# Side-chain changes at a nanobody interface with a heavy-metal-associated domain

The target is a heavy-metal-associated domain-containing protein from Ignavibacteria bacterium.

Target sequence: MAEKILTIENMSCHHCVMAVQKELGKLPLNSFSVEIGSAKVNYDELKTTLEDIEKAVEEAGYKVRKD

Starting nanobody sequence: EVQLLESGGGLVQAGDSLRLSCAASGRTDNILVMGWFRQAPGKEREFVAAIATFNGNTYYADSVKGRFTISRDNAKNTVYLQMNSLKPEDTAIYYCAASTWFRNREYPRESDFQYWGQGTQVTVSS

In silico complex, binder last:
């Protein structure tokens, strides 16, 4: 089980939040929450990688800050 | 800073239908799940139904499956609970609830929800 807080760049509006929610909802995450500028995810590393999650945020149109 | 306002409760006879509404206002863009819980006198509050805002998936307690339907107006941040074939055991205060988290499990739990309405009374007489 892994838990991660992602900082999401250039995410400043409410419909941006919905786009990220829709893409994260496609992954088999255990749980998630999305706010302007961030996402918190809990996932099973056997089912999903951090790279998969970052790619989902990119599919929504935003970039994850690497730290 | 989300406010939830329920409406539509009342007194009905067994076999009747009622439709509850819950309007969300305030900072609603983070809401991932909206739903309904109920509490009968002397009992613990129990889950009734929920809907995930991002995909429209619905969840129901076994006791209401086939009788209750949850739906959402995508444009209005409003959820509805259509309650058909009401029974005296459905008598309770019905609470609207909202969560900024989605949790991937069979039933949402009361502890998953951060925002609650004041409740609306539903009374079903025999």
């Amino acid at each position: 089980m892994a838990e991660k807080i992602l900082t999401i760049e250039n995410m400043s509006c409410h419909h941006c939040v919905m786009a990220v929610q829709k893409e994260l909802g496609k992954l088999p995450l255990n749980s998630f929450s999305v706010e302007i500028g961030s996402a918190k995810v809990n996932y099973d590393e056997l089912k999903t990688t951090l790279e998969d999650i970052e790619k989902a945020v990119e599919e929504a149109g935003y970039k994850v800050r690497k730290d | 800073e989300v406010q939830l306002l329920e409406s539509g409760g009342g007194l009905v006879q067994a076999g009747d239908s009622l439709r509850l509404s819950c309007a969300a206002s305030g900072r609603t863009d983070n809401i991932l799940v909206m739903g309904w819980f109920r509490q009968a006198p002397g009992k613990e509050r129990e889950f009734v139904a929920a809907i995930a805002t991002f995909n429209g998936n619905t969840y129901y307690a076994d006791s209401v499956k086939g009788r209750f339907t949850i739906s959402r107006d995508n444009a209005k941040n409003t959820v509805y609970l259509q309650m058909n074939s009401l029974k005296p055991e459905d008598t309770a205060i019905y609470y609207c609830a909202a969560s900024t988290w989605f949790r991937n499990r069979e039933y949402p739990r009361e502890s998953d929800f951060q925002y609650w309405g004041q409740g609306t009374q539903v009374t079903v007489s025999s």

All structures and effects on binding are computed rather than measured, and may be mistaken.

## CDR3 and CDR1 against the target's strands and helix

The first step, W101K in CDR3, is inferior to the starting design by the score. Tryptophan spreads across target strand residues S31, F32, S33 and K40, whereas lysine keeps only S33, and binder T100 and R103 also lose contacts. A flexible, positive chain is probably a poor substitute for a broad ring beside the target's own lysine. The starting design remains the current lead.

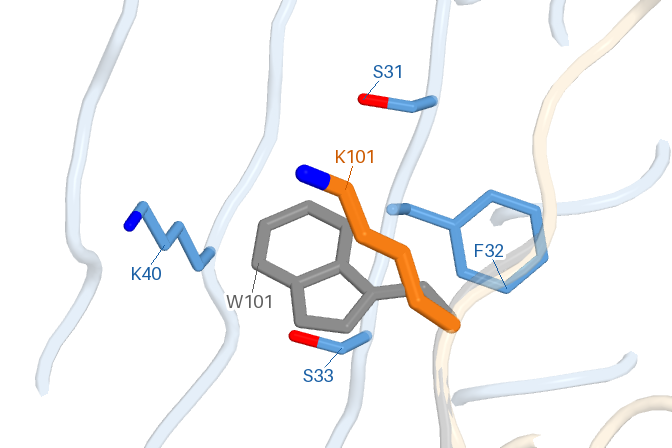
W101K beside target S31, F32, S33 and K40, with the old side chain gray, the new one orange and target residues blue. Throughout, dashed lines are the polar contacts of just the one model drawn; a bond that most other predictions lack is treated as absent in the text.

D29N, in CDR1, leaves the score essentially level. Both residues rest against target H14 and make a backbone hydrogen bond to target Q21, so the negative charge appears dispensable. The change is not kept.

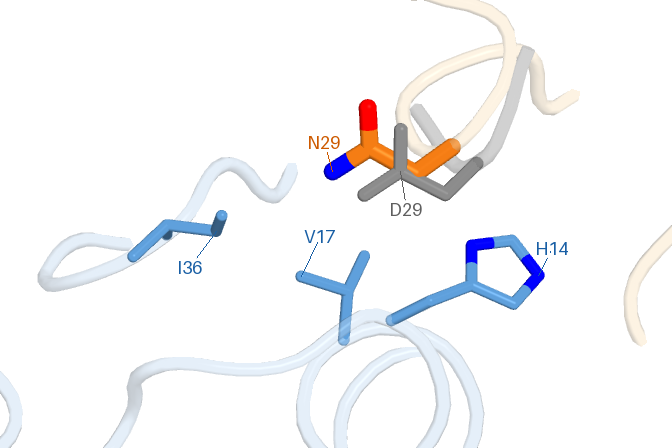
D29N near target H14, V17 and I36.

L32D, also in CDR1, is expected to hurt severely. Leucine lies against Q21 of the target helix and F32 of a target strand, but the aspartate variant cannot be placed reliably on the target. The cost of burying a charge beside an aromatic ring is a plausible cause, though no dependable structure supports it.

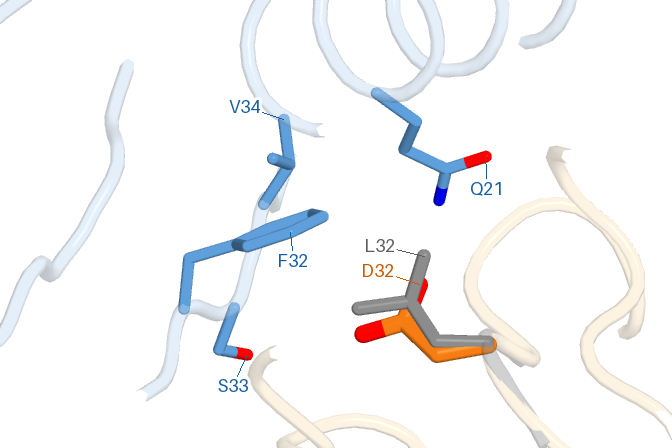
L32D, laid onto the earlier design's pose, with target Q21, F32, S33 and V34.

The binder change N30G is predicted to be neutral and is set aside. Asparagine leans on target E35, while glycine only grazes target V17, Q21 and V34. The E35 contact seems to contribute little here.

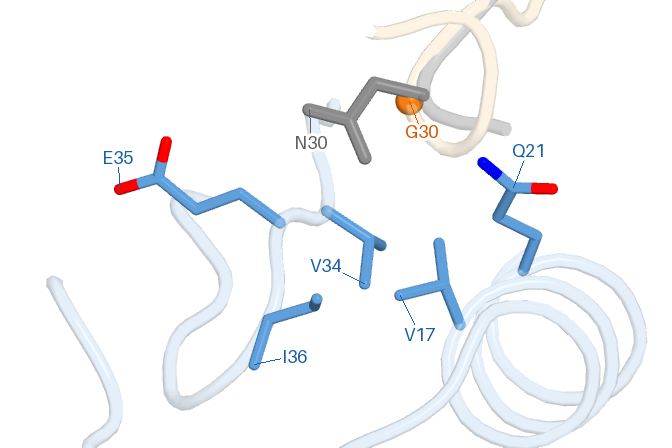
Binder N30G among target V17, Q21, V34, E35 and I36.

The next step combines R27W and D29P in CDR1 with R103L in CDR3, and is far inferior by the score. Tryptophan reaches target H14 and I36, where arginine had no lasting contact. Proline and leucine preserve their predecessors' contacts, but binder T100 loses its backbone hydrogen bond to target S33. This step alone cannot apportion the damage.

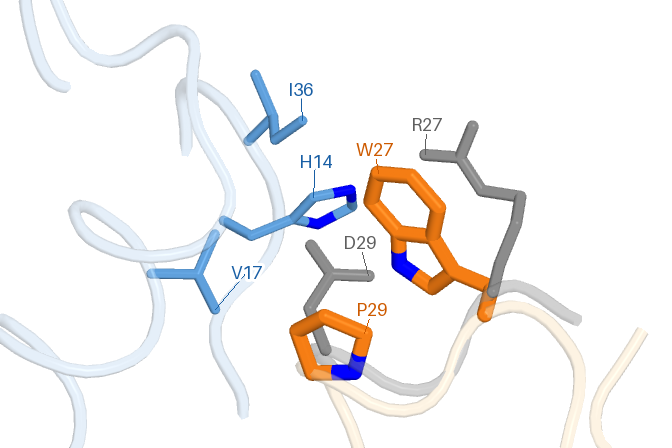
D29P and R27W with target H14, V17 and I36.

R103L on its own is also expected to hurt greatly. Leucine still meets target S31, yet the bond from binder T100 to target S33 again disappears. A branched hydrocarbon may suit this polar patch poorly or shift the loop. It could account for the preceding result, which leaves R27W and D29P unjudged.

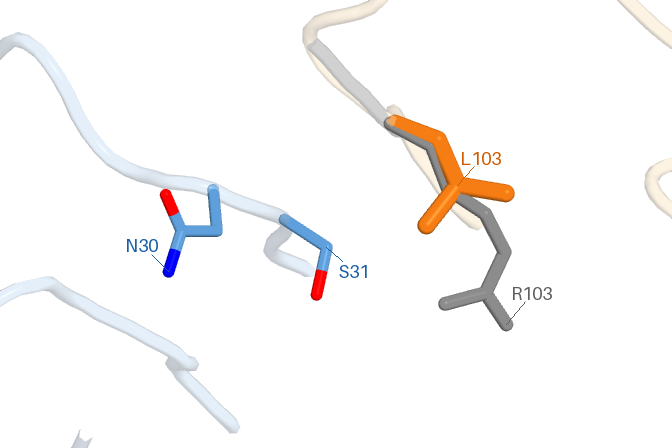
R103L beside target N30 and S31.

L32S, in CDR1, is superior by the score and becomes the current lead. Serine gives up leucine's contact with target F32 and merely brushes target Q21, but other binder residues adjust. Binder N30 gains a backbone hydrogen bond to target Q21, T100 gains a hydrogen bond to target S33, and F54 trades target G25 for K22. Given the aspartate result, a small, uncharged residue probably lets the surrounding loops settle more favorably.

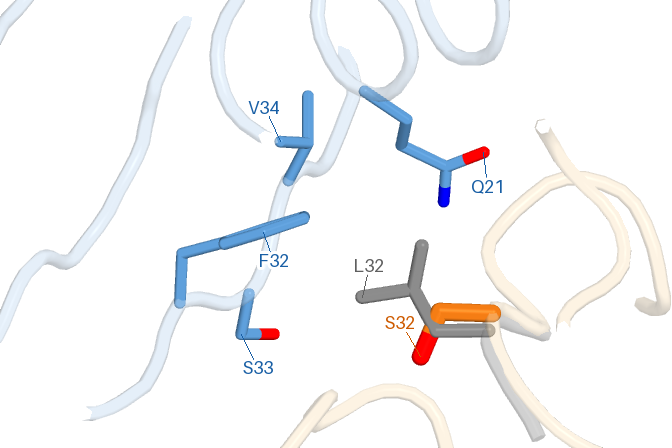
L32S with target Q21, F32, S33 and V34.

## Aromatic side chains across the three loops

In CDR3, W101F is far inferior to the current lead by the score. The smaller ring retains target S33 and K40 but leaves S31 and F32. Hydrogen bonds from binder T100 to target S33 and from binder R103 to target S31 also go. Aromatic character alone seems insufficient, and it is notable that lysine vacates the same two target residues.

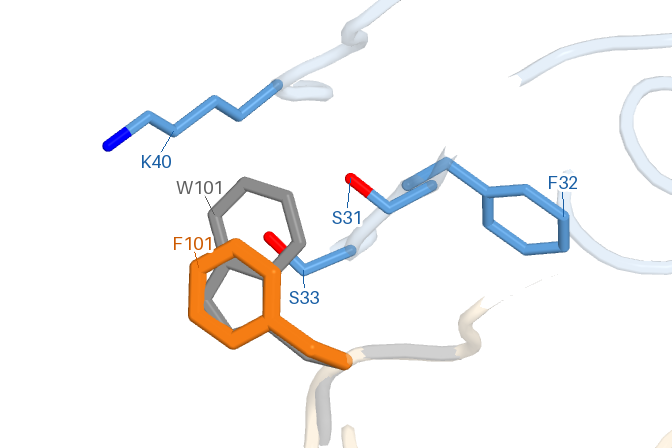
W101F against target S31, F32, S33 and K40.

F54Y, in CDR2, is expected to hurt substantially. Either ring sits against target Q21, K22 and F32. Binder S32 gains a hydrogen bond to target Q21, but binder N30, T100 and R103 each lose one to the target. The added hydroxyl may be hard to accommodate where helix and strand meet.

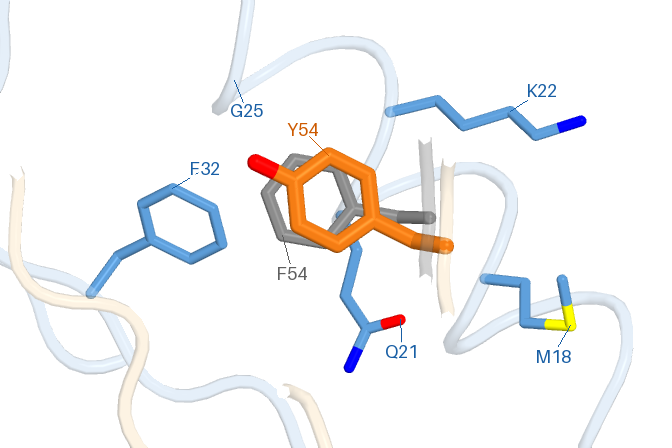
F54Y among target M18, Q21, K22, G25 and F32.

D29Y, in CDR1, is expected to help, and joins L32S in the current lead. Aspartate contacts only target H14, whereas tyrosine extends over H14, V17, E35 and I36. Since asparagine made no difference earlier, the benefit probably comes from covering the nonpolar valine and isoleucine more than from removing a charge. It comes despite the loss of a hydrogen bond between binder T100 and target S33.

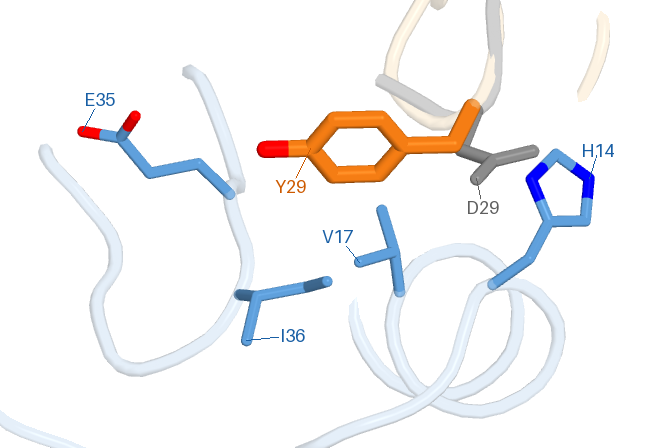
D29Y with target H14, V17, E35 and I36.

## The strand edge and the neighboring helix

Together, Y29D in CDR1 and T100D and N104G in CDR3 are much inferior by the score. The reversion shrinks position 29's reach to target H14, and aspartate at 100, like threonine, only skims target F32 and S33. Glycine keeps the main-chain pairing with target N30, but loses asparagine's packing there and its hydrogen bond to the backbone of target L29. Surrendering the tyrosine probably explains part of the decline, while the other shares cannot be separated.

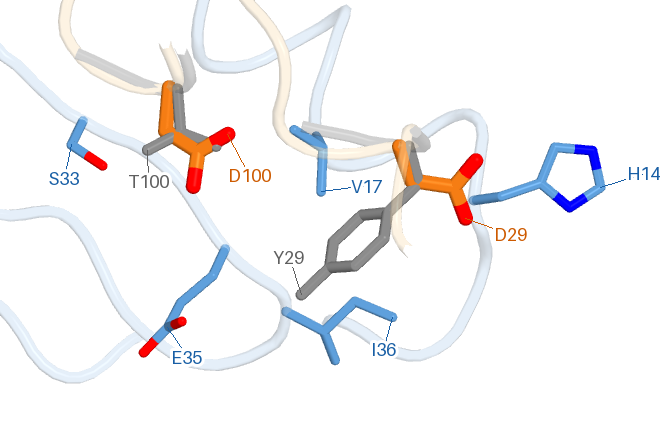
Y29D and T100D with target H14, V17, S33, E35 and I36.

W101L is about equal to the current lead by the score, and tryptophan stays. Leucine holds target S31 and F32 while releasing S33 and K40, and binder R103 loses its hydrogen bond to target S31. This footprint is the reverse of phenylalanine's. Across the three replacements, nonpolar coverage of target S31 and F32 appears to matter more than having a ring.

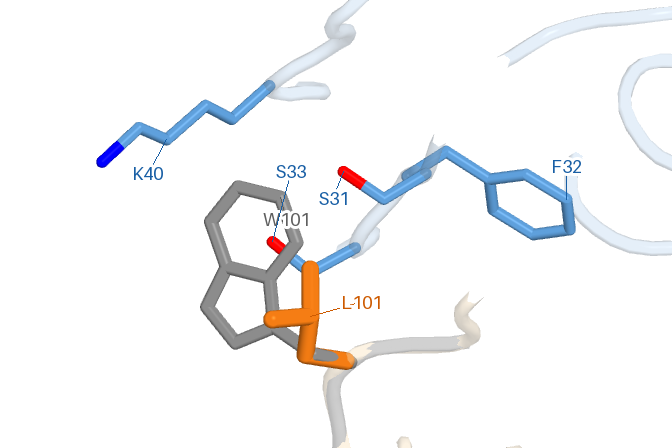
W101L against target S31, F32, S33 and K40.

Further along CDR3, N104T is expected to hurt. Threonine preserves the hydrogen bonds to the backbones of target L29 and N30, but its packing moves from target N30 to L29 and F32. Binder T100 gains hydrogen bonds to target S33 as binder R103 loses its bond to target S31. These mixed shifts do not clearly explain the result.

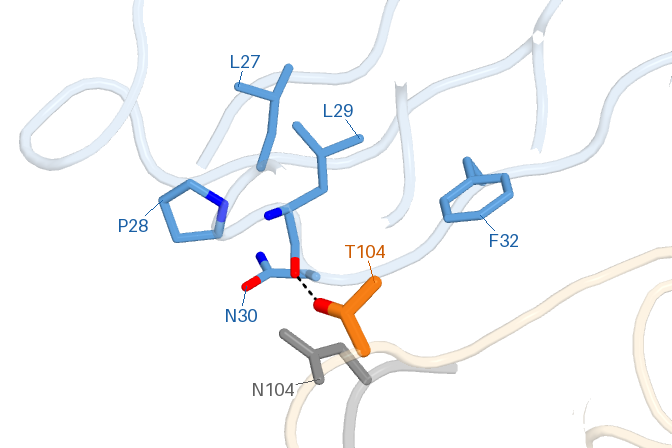
N104T near target L27, P28, L29, N30 and F32.

I31M, in CDR1, is expected neither to help nor to hurt, and is not adopted. Both side chains make only glancing contact with target Q21, consistent with a peripheral position. A new hydrogen bond from binder Y29 to the backbone of target I36 brings no evident advantage.

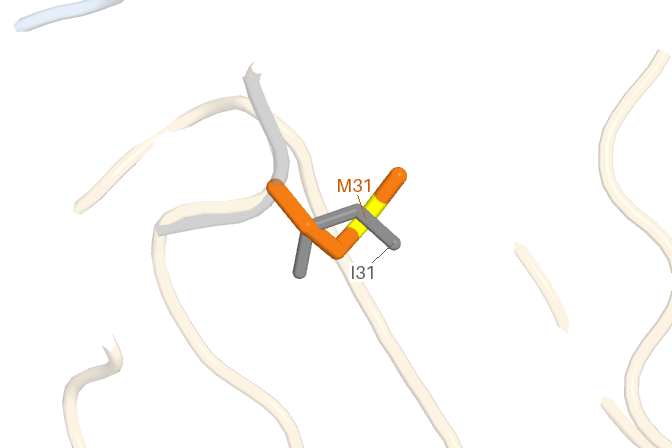
I31M, with no target residue close enough to be drawn.

F54Y, now made in the design carrying Y29, is again far inferior by the score. Tyrosine keeps target Q21, K22 and F32 and adds G25, while binder T100 gains a backbone hydrogen bond to target S33. The contacts do not explain the penalty, and the earlier hydrogen-bond losses cannot be its general cause. The cost of stripping water from the hydroxyl would fit both results.

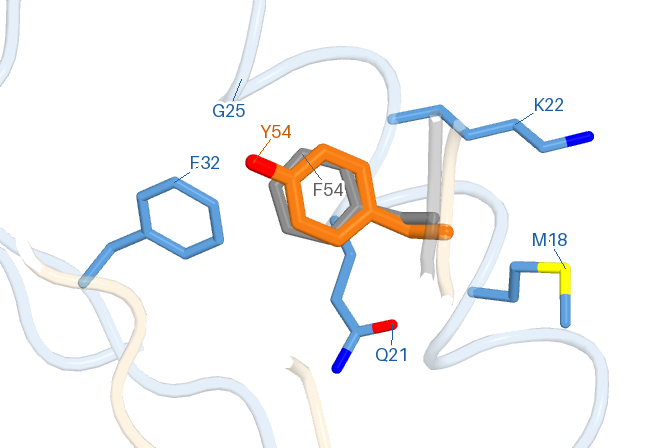
F54Y in the Y29 background, with target M18, Q21, K22, G25 and F32.

The binder change N30D, in CDR1, scores on a par with the current lead and is not retained. The backbone hydrogen bond to target Q21 survives, but the bond to the backbone of target V34 is lost, and the carboxylate sits near the similarly charged target E35. As with glycine, the tolerance suggests that this side chain matters little.

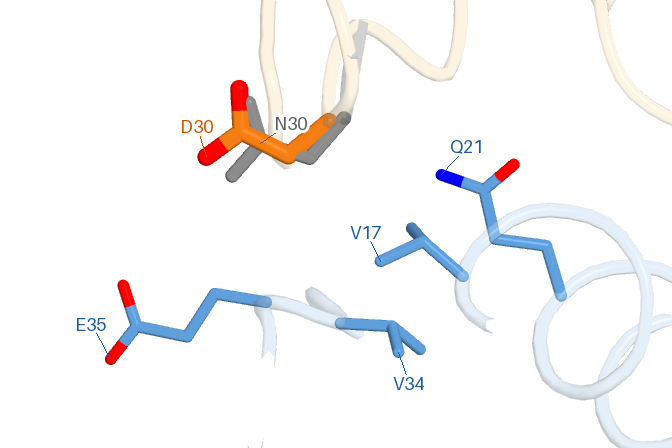
Binder N30D near target V17, Q21, V34 and E35.

The combination of S32A in CDR1 with R103T and Y107Q in CDR3 is superior by the score, and all three changes enter the current lead. Alanine, like serine, scarcely reaches target Q21. Threonine replaces arginine's hydrogen bond to target S31 with light contact on target N30 and S31, and neither residue at 107 engages the target steadily. Binder T100 regains its backbone hydrogen bond to target S33, which may reflect a better-seated loop, although that bond also appears in inferior variants. No single change can take the credit.

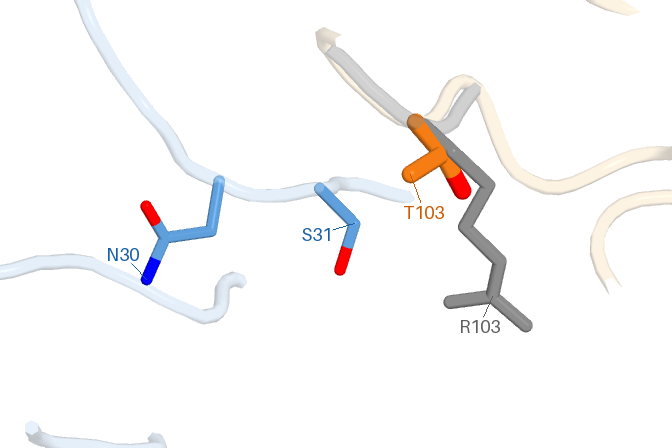
R103T beside target N30 and S31.

F102Q, in CDR3, is expected to hurt badly, so phenylalanine is kept. Glutamine maintains both the main-chain hydrogen bond with target F32 and the contact against that residue, so the contacts alone do not explain the loss. A flexible, polar amide presumably cannot replace the nonpolar fit between two phenyl rings.

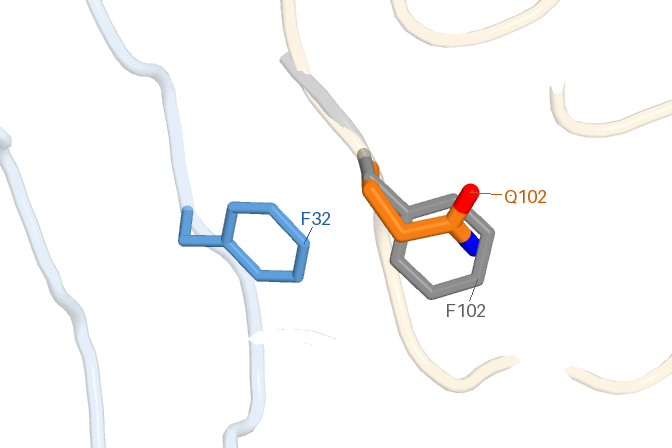
F102Q against target F32.

## The interface as a whole

The best design overall carries D29Y, L32A, R103T and Y107Q. It is far superior to the start by the score, and its interface is predicted with confidence.

Final sequence: EVQLLESGGGLVQAGDSLRLSCAASGRTYNIAVMGWFRQAPGKEREFVAAIATFNGNTYYADSVKGRFTISRDNAKNTVYLQMNSLKPEDTAIYYCAASTWFTNREQPRESDFQYWGQGTQVTVSS

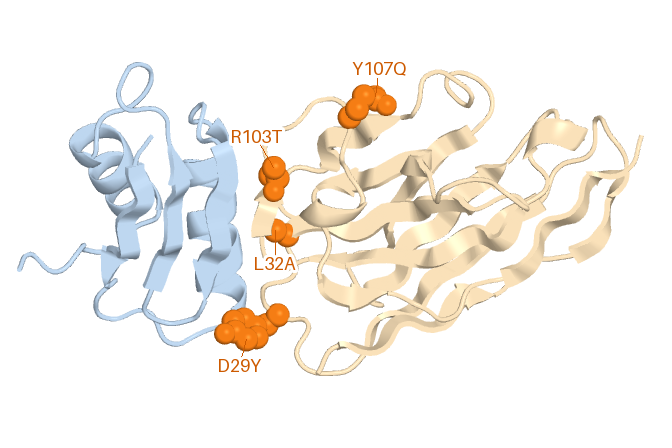
The final complex, with the target pale blue, the binder pale orange and side chains that differ from the start as orange spheres.

The predictions favor a binder whose CDR3 pairs with the target strand, through backbone hydrogen bonds from T100, F102 and N104 to target S33, F32 and N30, respectively. Side chains still matter along this stretch. Phenylalanine is preferred at 102, asparagine at 104, and at 101 a hydrophobic residue that covers target S31 and F32, either tryptophan or leucine. Toward the helix, the favored residues are tyrosine at 29, spanning target H14, V17, E35 and I36, and phenylalanine at 54, against target Q21, K22 and F32.

Binder position 32 is predicted to do best small and uncharged, while binder positions 30 and 31 tolerate the replacements tried. The predictions disfavor aspartate at 32, tyrosine at 54, lysine or phenylalanine at 101, glutamine at 102, leucine at 103 and threonine at 104, even though several of these leave the local contacts looking intact.